Nanobody substitutions at the surface of a Methanomicrobiales plasmid stabilization protein

The nanobody covers a surface of its target, a plasmid stabilization system protein from Methanomicrobiales, made of largely nonpolar strands bordered by helices and by loops that carry acidic side chains. All structures and binding effects described here come from computation, not measurement.

Target sequence: MRAAVFFADDRIKESFLALAASTAEDAEIYRCLNEAFDALALNAFCGIQIPKRLIPKSYITKYGIDNLWKYNFHKNWRLMYSVAGDGKTVVALILEWLPHKEYERRFGY

Starting nanobody: EVQLVESGGGVVQPGGSLRLSCAASGFTSRFLRSYWYRQAAGIERELIASIRSDGSTRYADSVKGRFTISRDNSENTMYLQMNSLRAEDTGLYYCVKFYLDRGGYPTAKRVWGQGTLVTVSS

The predicted pose of the binder on its target:
Amino acid sequence: MRAAVFFADDRIKESFLALAASTAEDAEIYRCLNEAFDALALNAFCGIQIPKRLIPKSYITKYGIDNLWKYNFHKNWRLMYSVAGDGKTVVALILEWLPHKEYERRFGY
Amino acid sequence: EVQLVESGGGVVQPGGSLRLSCAASGFTSRFLRSYWYRQAAGIERELIASIRSDGSTRYADSVKGRFTISRDNSENTMYLQMNSLRAEDTGLYYCVKFYLDRGGYPTAKRVWGQGTLVTVSS
Repeated sequence: MRAAVFFADDRIKESFLALAASTAEDAEIYRCLNEAFDALALNAFCGIQIPKRLIPKSYITKYGIDNLWKYNFHKNWRLMYSVAGDGKTVVALILEWLPHKEYERRFGY
Repeated sequence: EVQLVESGGGVVQPGGSLRLSCAASGFTSRFLRSYWYRQAAGIERELIASIRSDGSTRYADSVKGRFTISRDNSENTMYLQMNSLRAEDTGLYYCVKFYLDRGGYPTAKRVWGQGTLVTVSS
């Protein structure tokens, strides 16, 4: 299912753009994120859906989402996104990207 | 620039009804989702209702069955019908609209209204 990929707000967009002009590690994350965005554009459902009961309340309050997905990329990183639709177009909303330790802390296993 | 103005708040007795309106101006190409939030004193904002461009709706458990979100297709006006009001529904009610900016780096934008006060008291 093809999708349009959007950053969920300007802060997230600016964080992504800053990666390209930062350290070599950040530039690698930037490249891998672009590949992830391309994958989501071809199929917004190619990630793994987070069970609704496990969605942090802060995501719901801040972004008004009703679903949450993760996409594994670049070793142990996760791209967090939500899927929205406008009746004709599927939208993948980019919320944040997390290294392994931060993802575990956020979702607690 | 998009601006949102809420109206319809006021004082009502428990069990009563109110209808809130949210008028949008400064039109953009489309809104992806529209929301009502509320905030009681000393509490974080609560998302209570949403309506998507396809007309589908979602509600917080605290208002499900009592509140109905709707919109006017031709006028960029959104509504919240609030029935069976309780003291716990007292608070400032915000409309929020989420639209897509397709510029060079596609980004979603959020616009908040100023809020309309709802007081439920005997």

Numbering is sequential along each chain and follows no antibody scheme. Binder CDR3 runs beside target F6 and F7, while CDR1, CDR2 and the framework cover the region around target G64, D66 and D86. Each mutant is made from the parent, the best design so far, and its substitutions are carried forward only if it becomes the new parent. Residues belong to the binder unless assigned to the target.

R30I/R52K replaces arginines that form salt bridges with target D86 and D66, respectively. The mutant is expected to be a weaker binder, and its placement on the target is uncertain. Isoleucine cannot pair with a carboxylate, and lysine keeps the charge with less reach, so either change could contribute.

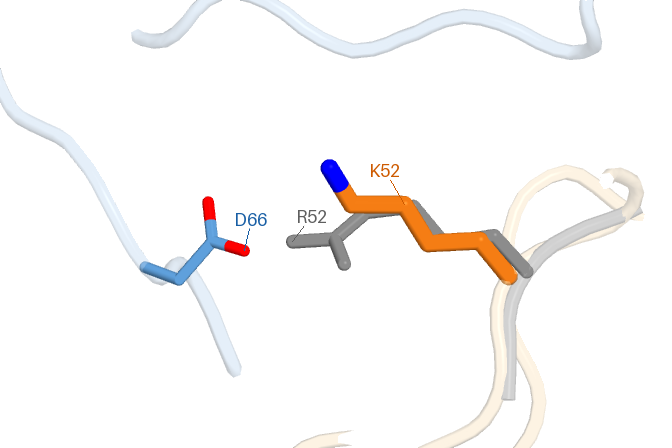
R52K is shown near target D66, with the old side chain gray, the new one orange and target residues blue. Here and below, any dashes link polar atoms that lie close in one sampled model; the text goes by what most predictions agree on, which may be fewer bonds.

In Y35T/K109N, the original tyrosine lies against target G64 and hydrogen-bonds to its backbone, while the lysine pairs with target D10. The combination is predicted to be severely damaging. No reliable complex emerges, but threonine is probably too short to reach that backbone, and asparagine lacks the charge for a salt bridge.

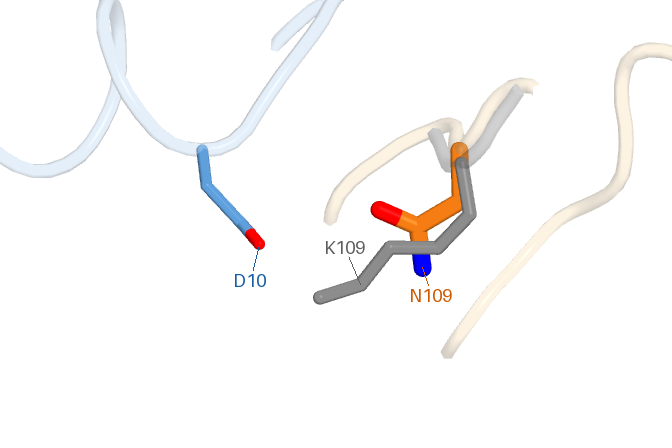
K109N is shown near target D10.

R33I/L100V alters an arginine bonded to the backbone of target G64 and a leucine resting on target F6. A much weaker binder is expected. With the geometry unresolved, the loss of hydrogen bonding at position 33 and the shorter reach of valine both remain plausible causes.

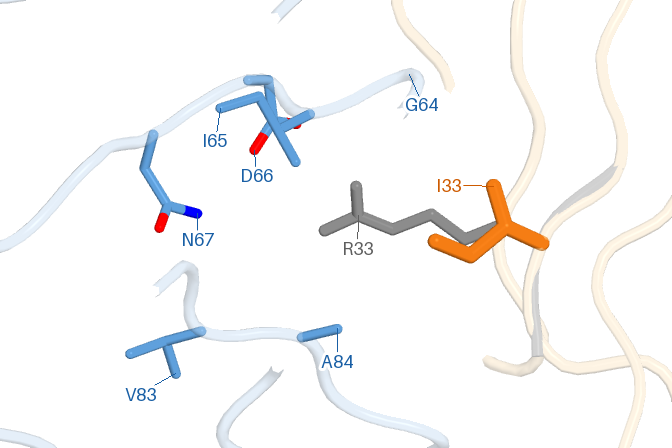
R33I is overlaid on the parent's pose near target G64, D66 and A84.

A108Y/K109E changes an alanine that touches target A8 and pairs backbone to backbone with target F7, along with the lysine bridging to target D10. The predicted damage is large, and no dependable binding mode is found. Tyrosine may crowd the closely paired backbones, while glutamate would face a like charge.

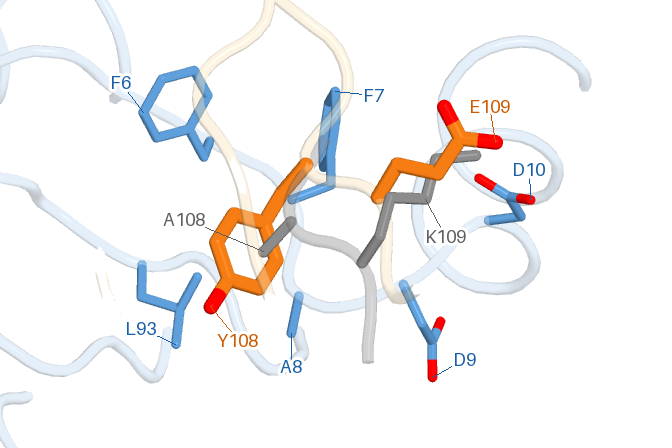
A108Y/K109E is shown with target F7, A8 and D10.

A108L/R110L replaces the same alanine together with an arginine that lies on target Y63 and bonds to its backbone. This mutant is expected to be a far weaker binder and cannot be placed with confidence. Position 108 may have little room, although the lost arginine could equally be responsible.

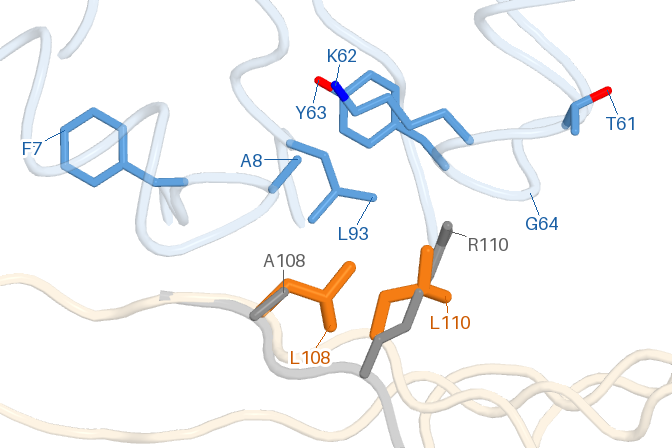
A108L/R110L is shown with target F7, A8 and Y63.

In F98G/P106W, the original phenylalanine contacts target L93, and the proline sits on target F6 with its backbone bonded to target F7. The pair is predicted to be damaging. The new contacts are uncertain, but glycine presumably leaves a gap, and tryptophan removes proline's restraint on the loop.

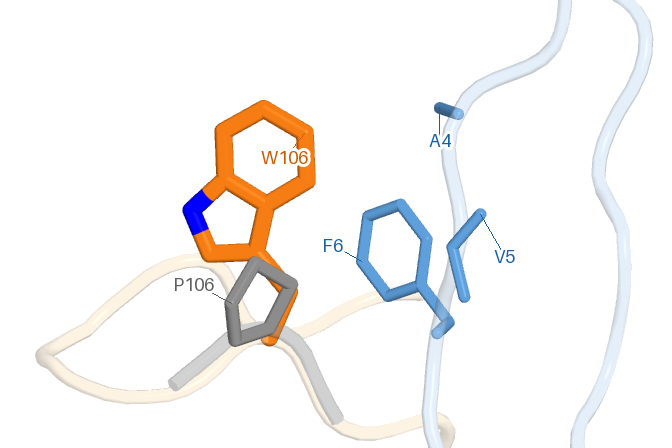
P106W is shown beside target A4, V5 and F6.

R33Y/T107I exchanges the arginine bonded to target G64 and a threonine nestled against target F7, D9 and D10. The expectation is a weaker binder, with no well-defined pose. Isoleucine may suit those acidic neighbors less well than threonine does, but its effect is not separated from that of R33Y.

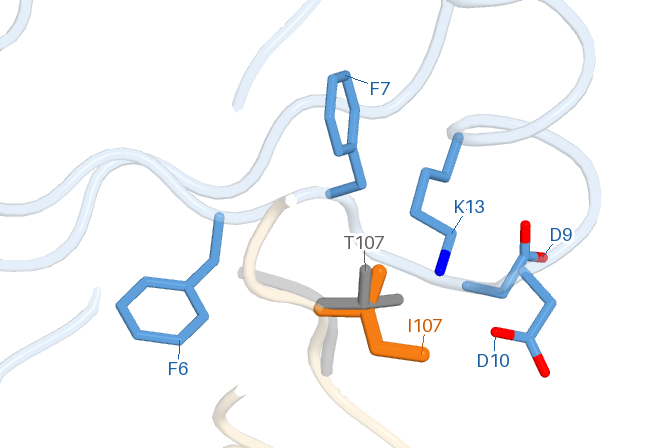
T107I is shown among target F7, D9, D10 and K13.

L100I/P106Q changes residues that both lean on target F6, the proline also bonding to the backbone of target F7. Together the substitutions are predicted to be damaging, and the arrangement of the complex is unclear. The fit around the aromatic ring may depend on side-chain shape as well as nonpolar character.

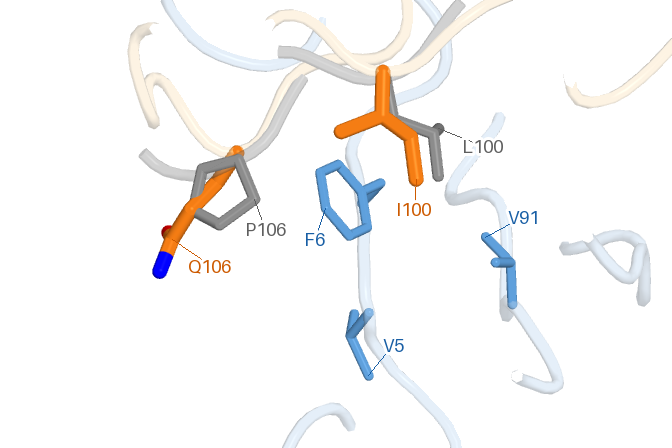
L100I/P106Q is shown with target V5, F6 and V91.

F98R/R102Y replaces the phenylalanine on target L93 and an arginine lying against target F6. The mutant is expected to be a much stronger binder and becomes the parent. R98 still contacts target L93 and adds hydrogen bonds to the backbones of target A8 and Y63, while Y102 stays on target F6. Elsewhere, R30 and S53 gain bonds to the backbones of target D86 and G85, though T107 and A108 lose some packing. Arginine plausibly works here because its aliphatic stem covers the leucine while its tip reaches backbone carbonyls, but the tyrosine may share the credit.

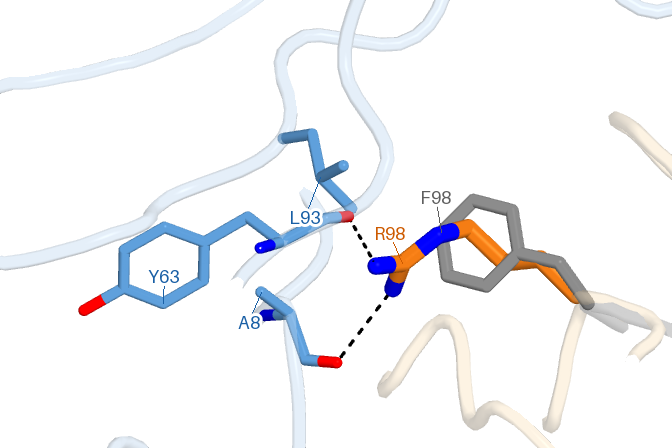
F98R is shown with target A8, Y63 and L93.

Y35K/Y105K puts lysines in place of the tyrosine bonded to target G64 and the tyrosine lodged among target F7, K13, F16 and L17. The change is predicted to be highly damaging and yields no trustworthy pose. A flexible, charged side chain is probably a poor replacement for a ring in that largely nonpolar patch, and the hydroxyl at position 35 is also gone.

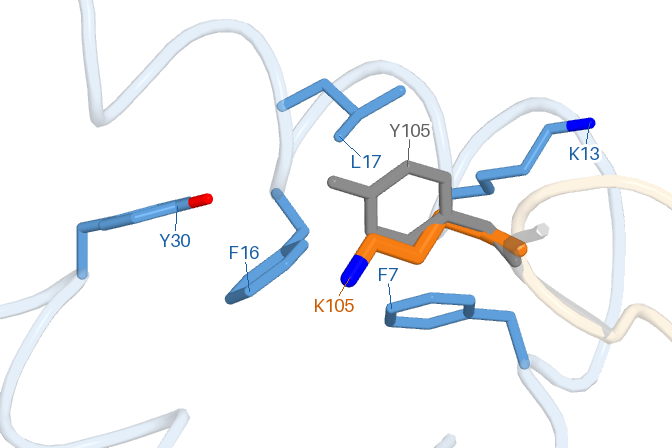
Y105K is shown among target F7, K13, F16 and L17.

R33N/P106M removes an arginine that now pairs with target D66 as well as bonding to target G64, and the proline on target F6. A weaker binder is expected. N33 only grazes target G64, whereas M106 preserves the proline's contacts, and neighboring Y105 loses its packing against target F7 and L17. The cost may come from the smaller side chain at position 33, a shifted CDR3, or both.

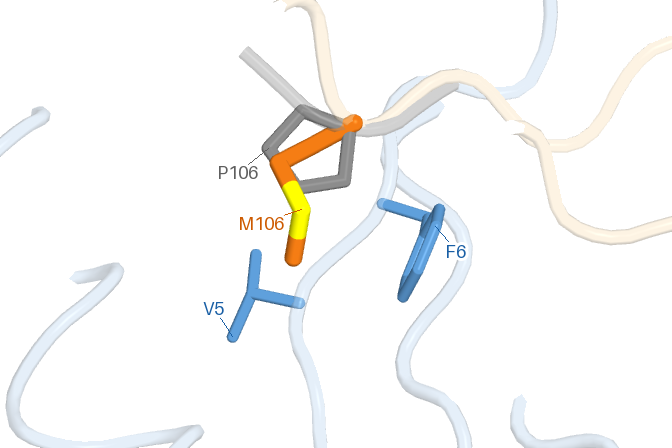
P106M is shown beside target V5 and F6.

In R58N/K109R, the original arginine pairs with target D66 but sits close to positively charged target K52, and the lysine pairs with target D10. This combination is predicted to be advantageous and is carried forward. N58 makes no persistent contact at this stage. R109 keeps the salt bridge and packs against target D10, although it lies near target K13. Relief of repulsion at position 58 and a closer fit at 109 are both possible explanations.

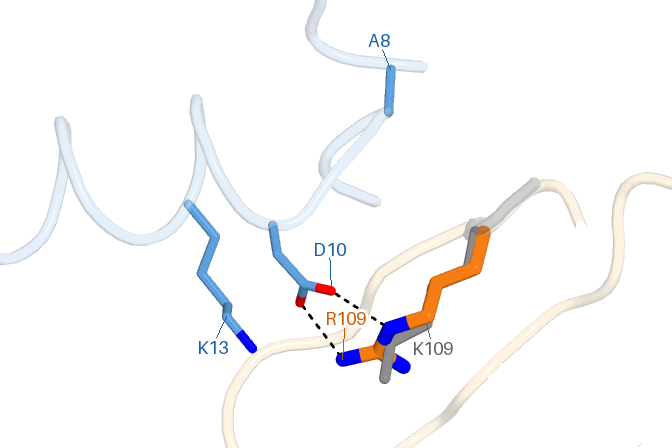
K109R is shown with target A8, D10 and K13.

R98Y/Y102V replaces the arginine linking target A8, Y63 and L93, and the tyrosine on target F6. The mutant is expected to be a far weaker binder, and its position on the target is unresolved. Tyrosine probably cannot reproduce the arginine's backbone bonds, and valine offers the target ring less surface.

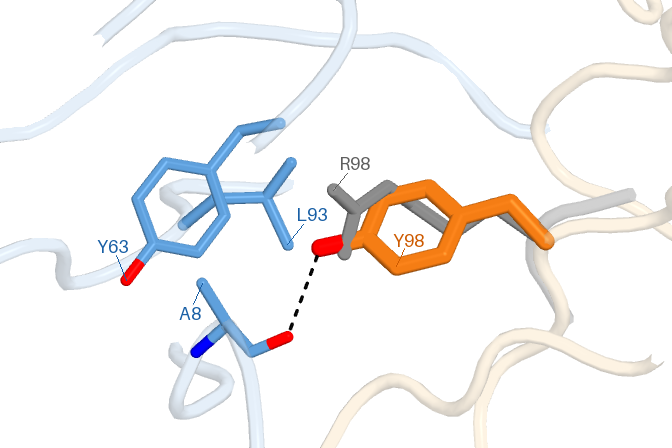
R98Y is shown with target A8, Y63 and L93.

L100N/R109D changes the leucine touching target F6 and V91 and the arginine paired with target D10. Severe damage is predicted, without a reliable structure. A polar amide on a nonpolar patch and a carboxylate facing an aspartate are both likely mismatches.

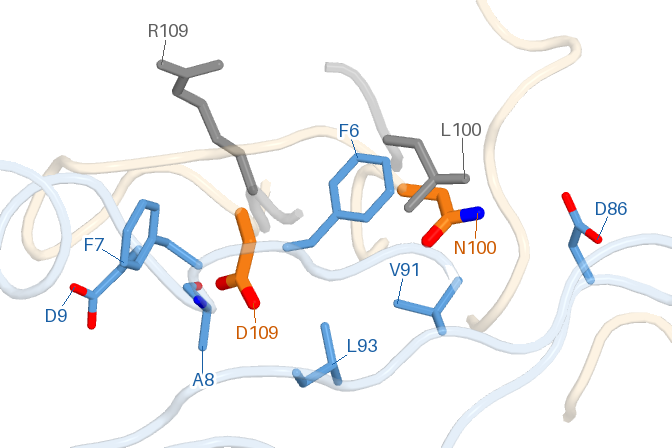
L100N/R109D is overlaid on the parent's pose near target F6, D9 and V91.

S53V/G104D alters a serine that bonds to the backbone of target G85 and touches target D86, and a glycine with no lasting contact. The pair is predicted to be tolerated, with essentially no change, and the parent is retained. V53 rests on target D86 without the hydrogen bond, and D104 finds no steady partner, suggesting that the serine's bond is dispensable.

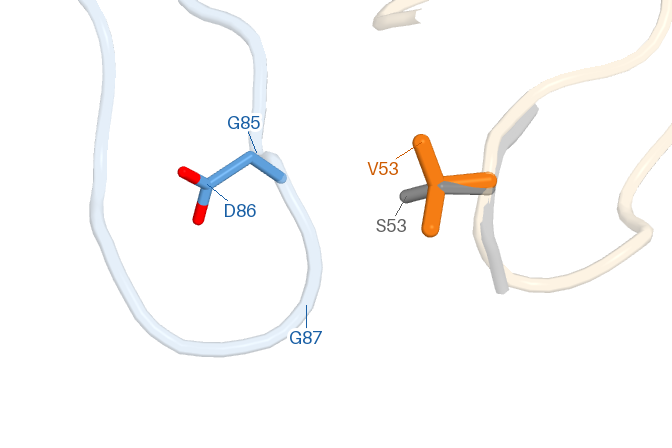
S53V is shown beside target G85, D86 and G87.

R33Y/D101Q exchanges the arginine engaging target G64 and D66 and an aspartate that just brushes target F6. The result is expected to be a stronger binder and becomes the parent. Y33 hydrogen-bonds to target D66 and packs against target D66 and A84, while Q101 remains peripheral. R52 also gains a bond to the backbone of target V83. Ring packing may more than repay the lost salt bridge, though removing the charge at position 101 could help too. The result points toward T107I as the liability in R33Y/T107I, with the caveat that the parent differed.

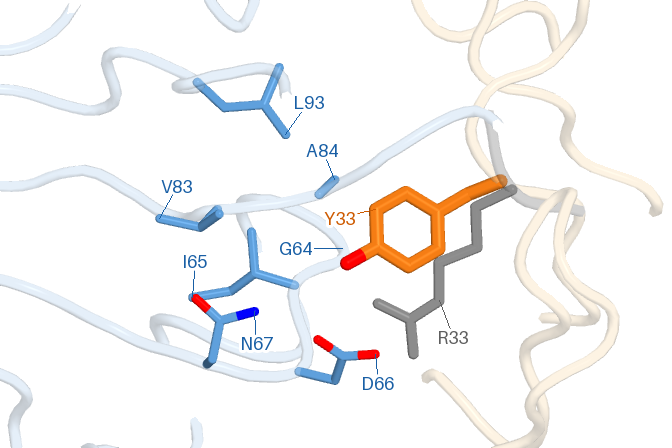
R33Y is shown with target G64, D66, V83 and A84.

Y33F/S53T replaces the tyrosine bonded to target D66 and the serine now bonded to the backbones of target G85 and D86. Predicted binding is about the same, so the substitutions are tolerated but not kept. F33 and T53 retain the packing and lose the hydrogen bonds. The ring at position 33 therefore seems to matter more than its hydroxyl.

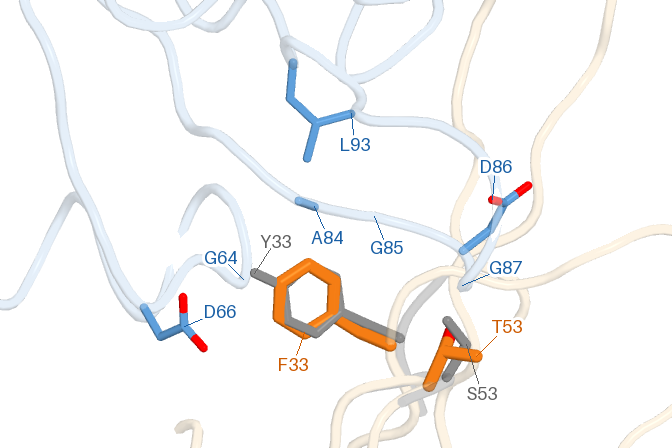
Y33F/S53T is shown with target D66, A84, G85 and D86.

F31Y/S53V changes a phenylalanine with no stable target contact and the same serine beside target G85 and D86. The pair is predicted to be advantageous and gives the new parent. Y31 lightly touches those target residues, and V53 packs against target D86. R30 gains a bond to the backbone of target D86 and L47 meets target T61, while L100 loses contact with target V91. These modest shifts do not clearly explain the gain. Since S53V brought no benefit alongside G104D, Y31 or the changed background may be involved.

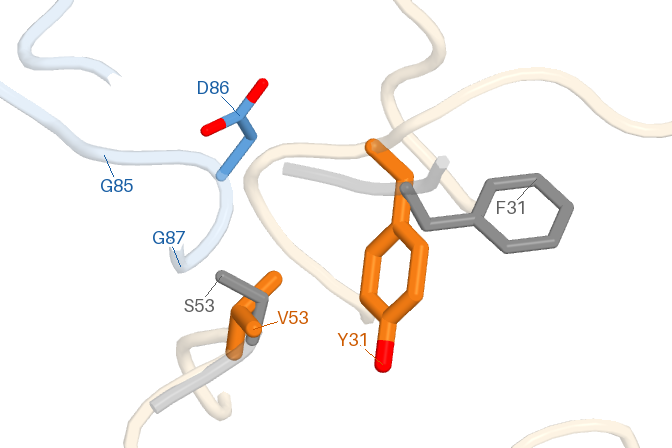
F31Y/S53V is shown beside target G85, D86 and G87.

Y31E/R98L replaces the tyrosine skimming target G85 and D86 and the arginine contacting target A8, Y63 and L93. The mutant is expected to be a weaker binder. L98 scarcely reaches target L93 and makes none of the backbone bonds, E31 grazes target D86, and R30 loses some of its hold on that loop. The missing arginine and an acid placed near an aspartate probably both count against it.

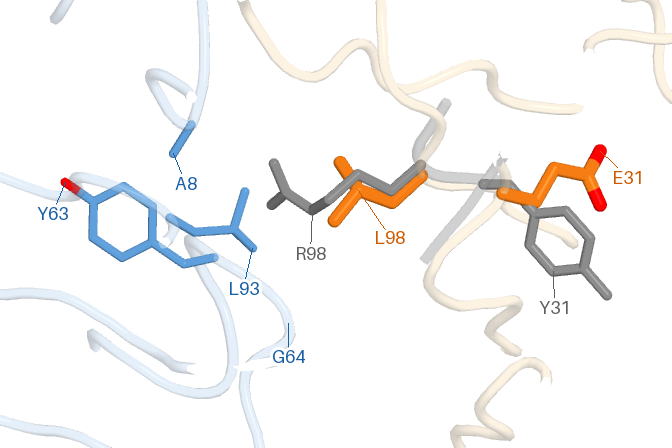
Y31E/R98L is shown with target A8, Y63, G64 and L93.

The best design overall is the parent established by F31Y/S53V. It carries F31Y/R33Y/S53V/R58N/F98R/D101Q/R102Y/K109R, has a confidently modelled interface, and is expected to be a far stronger binder than the starting nanobody.

Final sequence: EVQLVESGGGVVQPGGSLRLSCAASGFTSRYLYSYWYRQAAGIERELIASIRVDGSTNYADSVKGRFTISRDNSENTMYLQMNSLRAEDTGLYYCVKRYLQYGGYPTARRVWGQGTLVTVSS

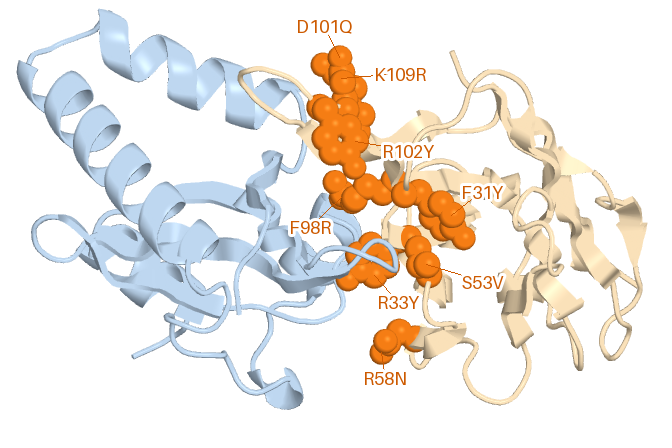
The final complex is shown with the target pale blue, the binder pale orange and the side chains that differ from the start as orange spheres.

The predictions favor a CDR3 that pairs with the backbone of target F7 through P106 and A108, surrounds target F6 with L100, Y102 and P106, and sets aromatic Y105 against target F16 and L17. They favor arginine at position 98, reaching the target backbone across target L93, and a positive residue at 109 facing target D10. Outside CDR3, the preferred design has an aromatic ring at 33 over target D66 and A84, Y35 bonded to target G64, and R30 and R52 paired with target D86 and D66. Neutral N58 hydrogen-bonds to target K52 and D66 in the final model, and position 53 accepts serine, threonine or valine.

Because the substitutions came in pairs, these assignments are inferences. Within that limit, the predictions argue against bulky residues at 108, replacement of P106, shorter or polar residues at 100, loss of the tyrosines at 35 and 105, and acidic side chains facing target D10 or D86.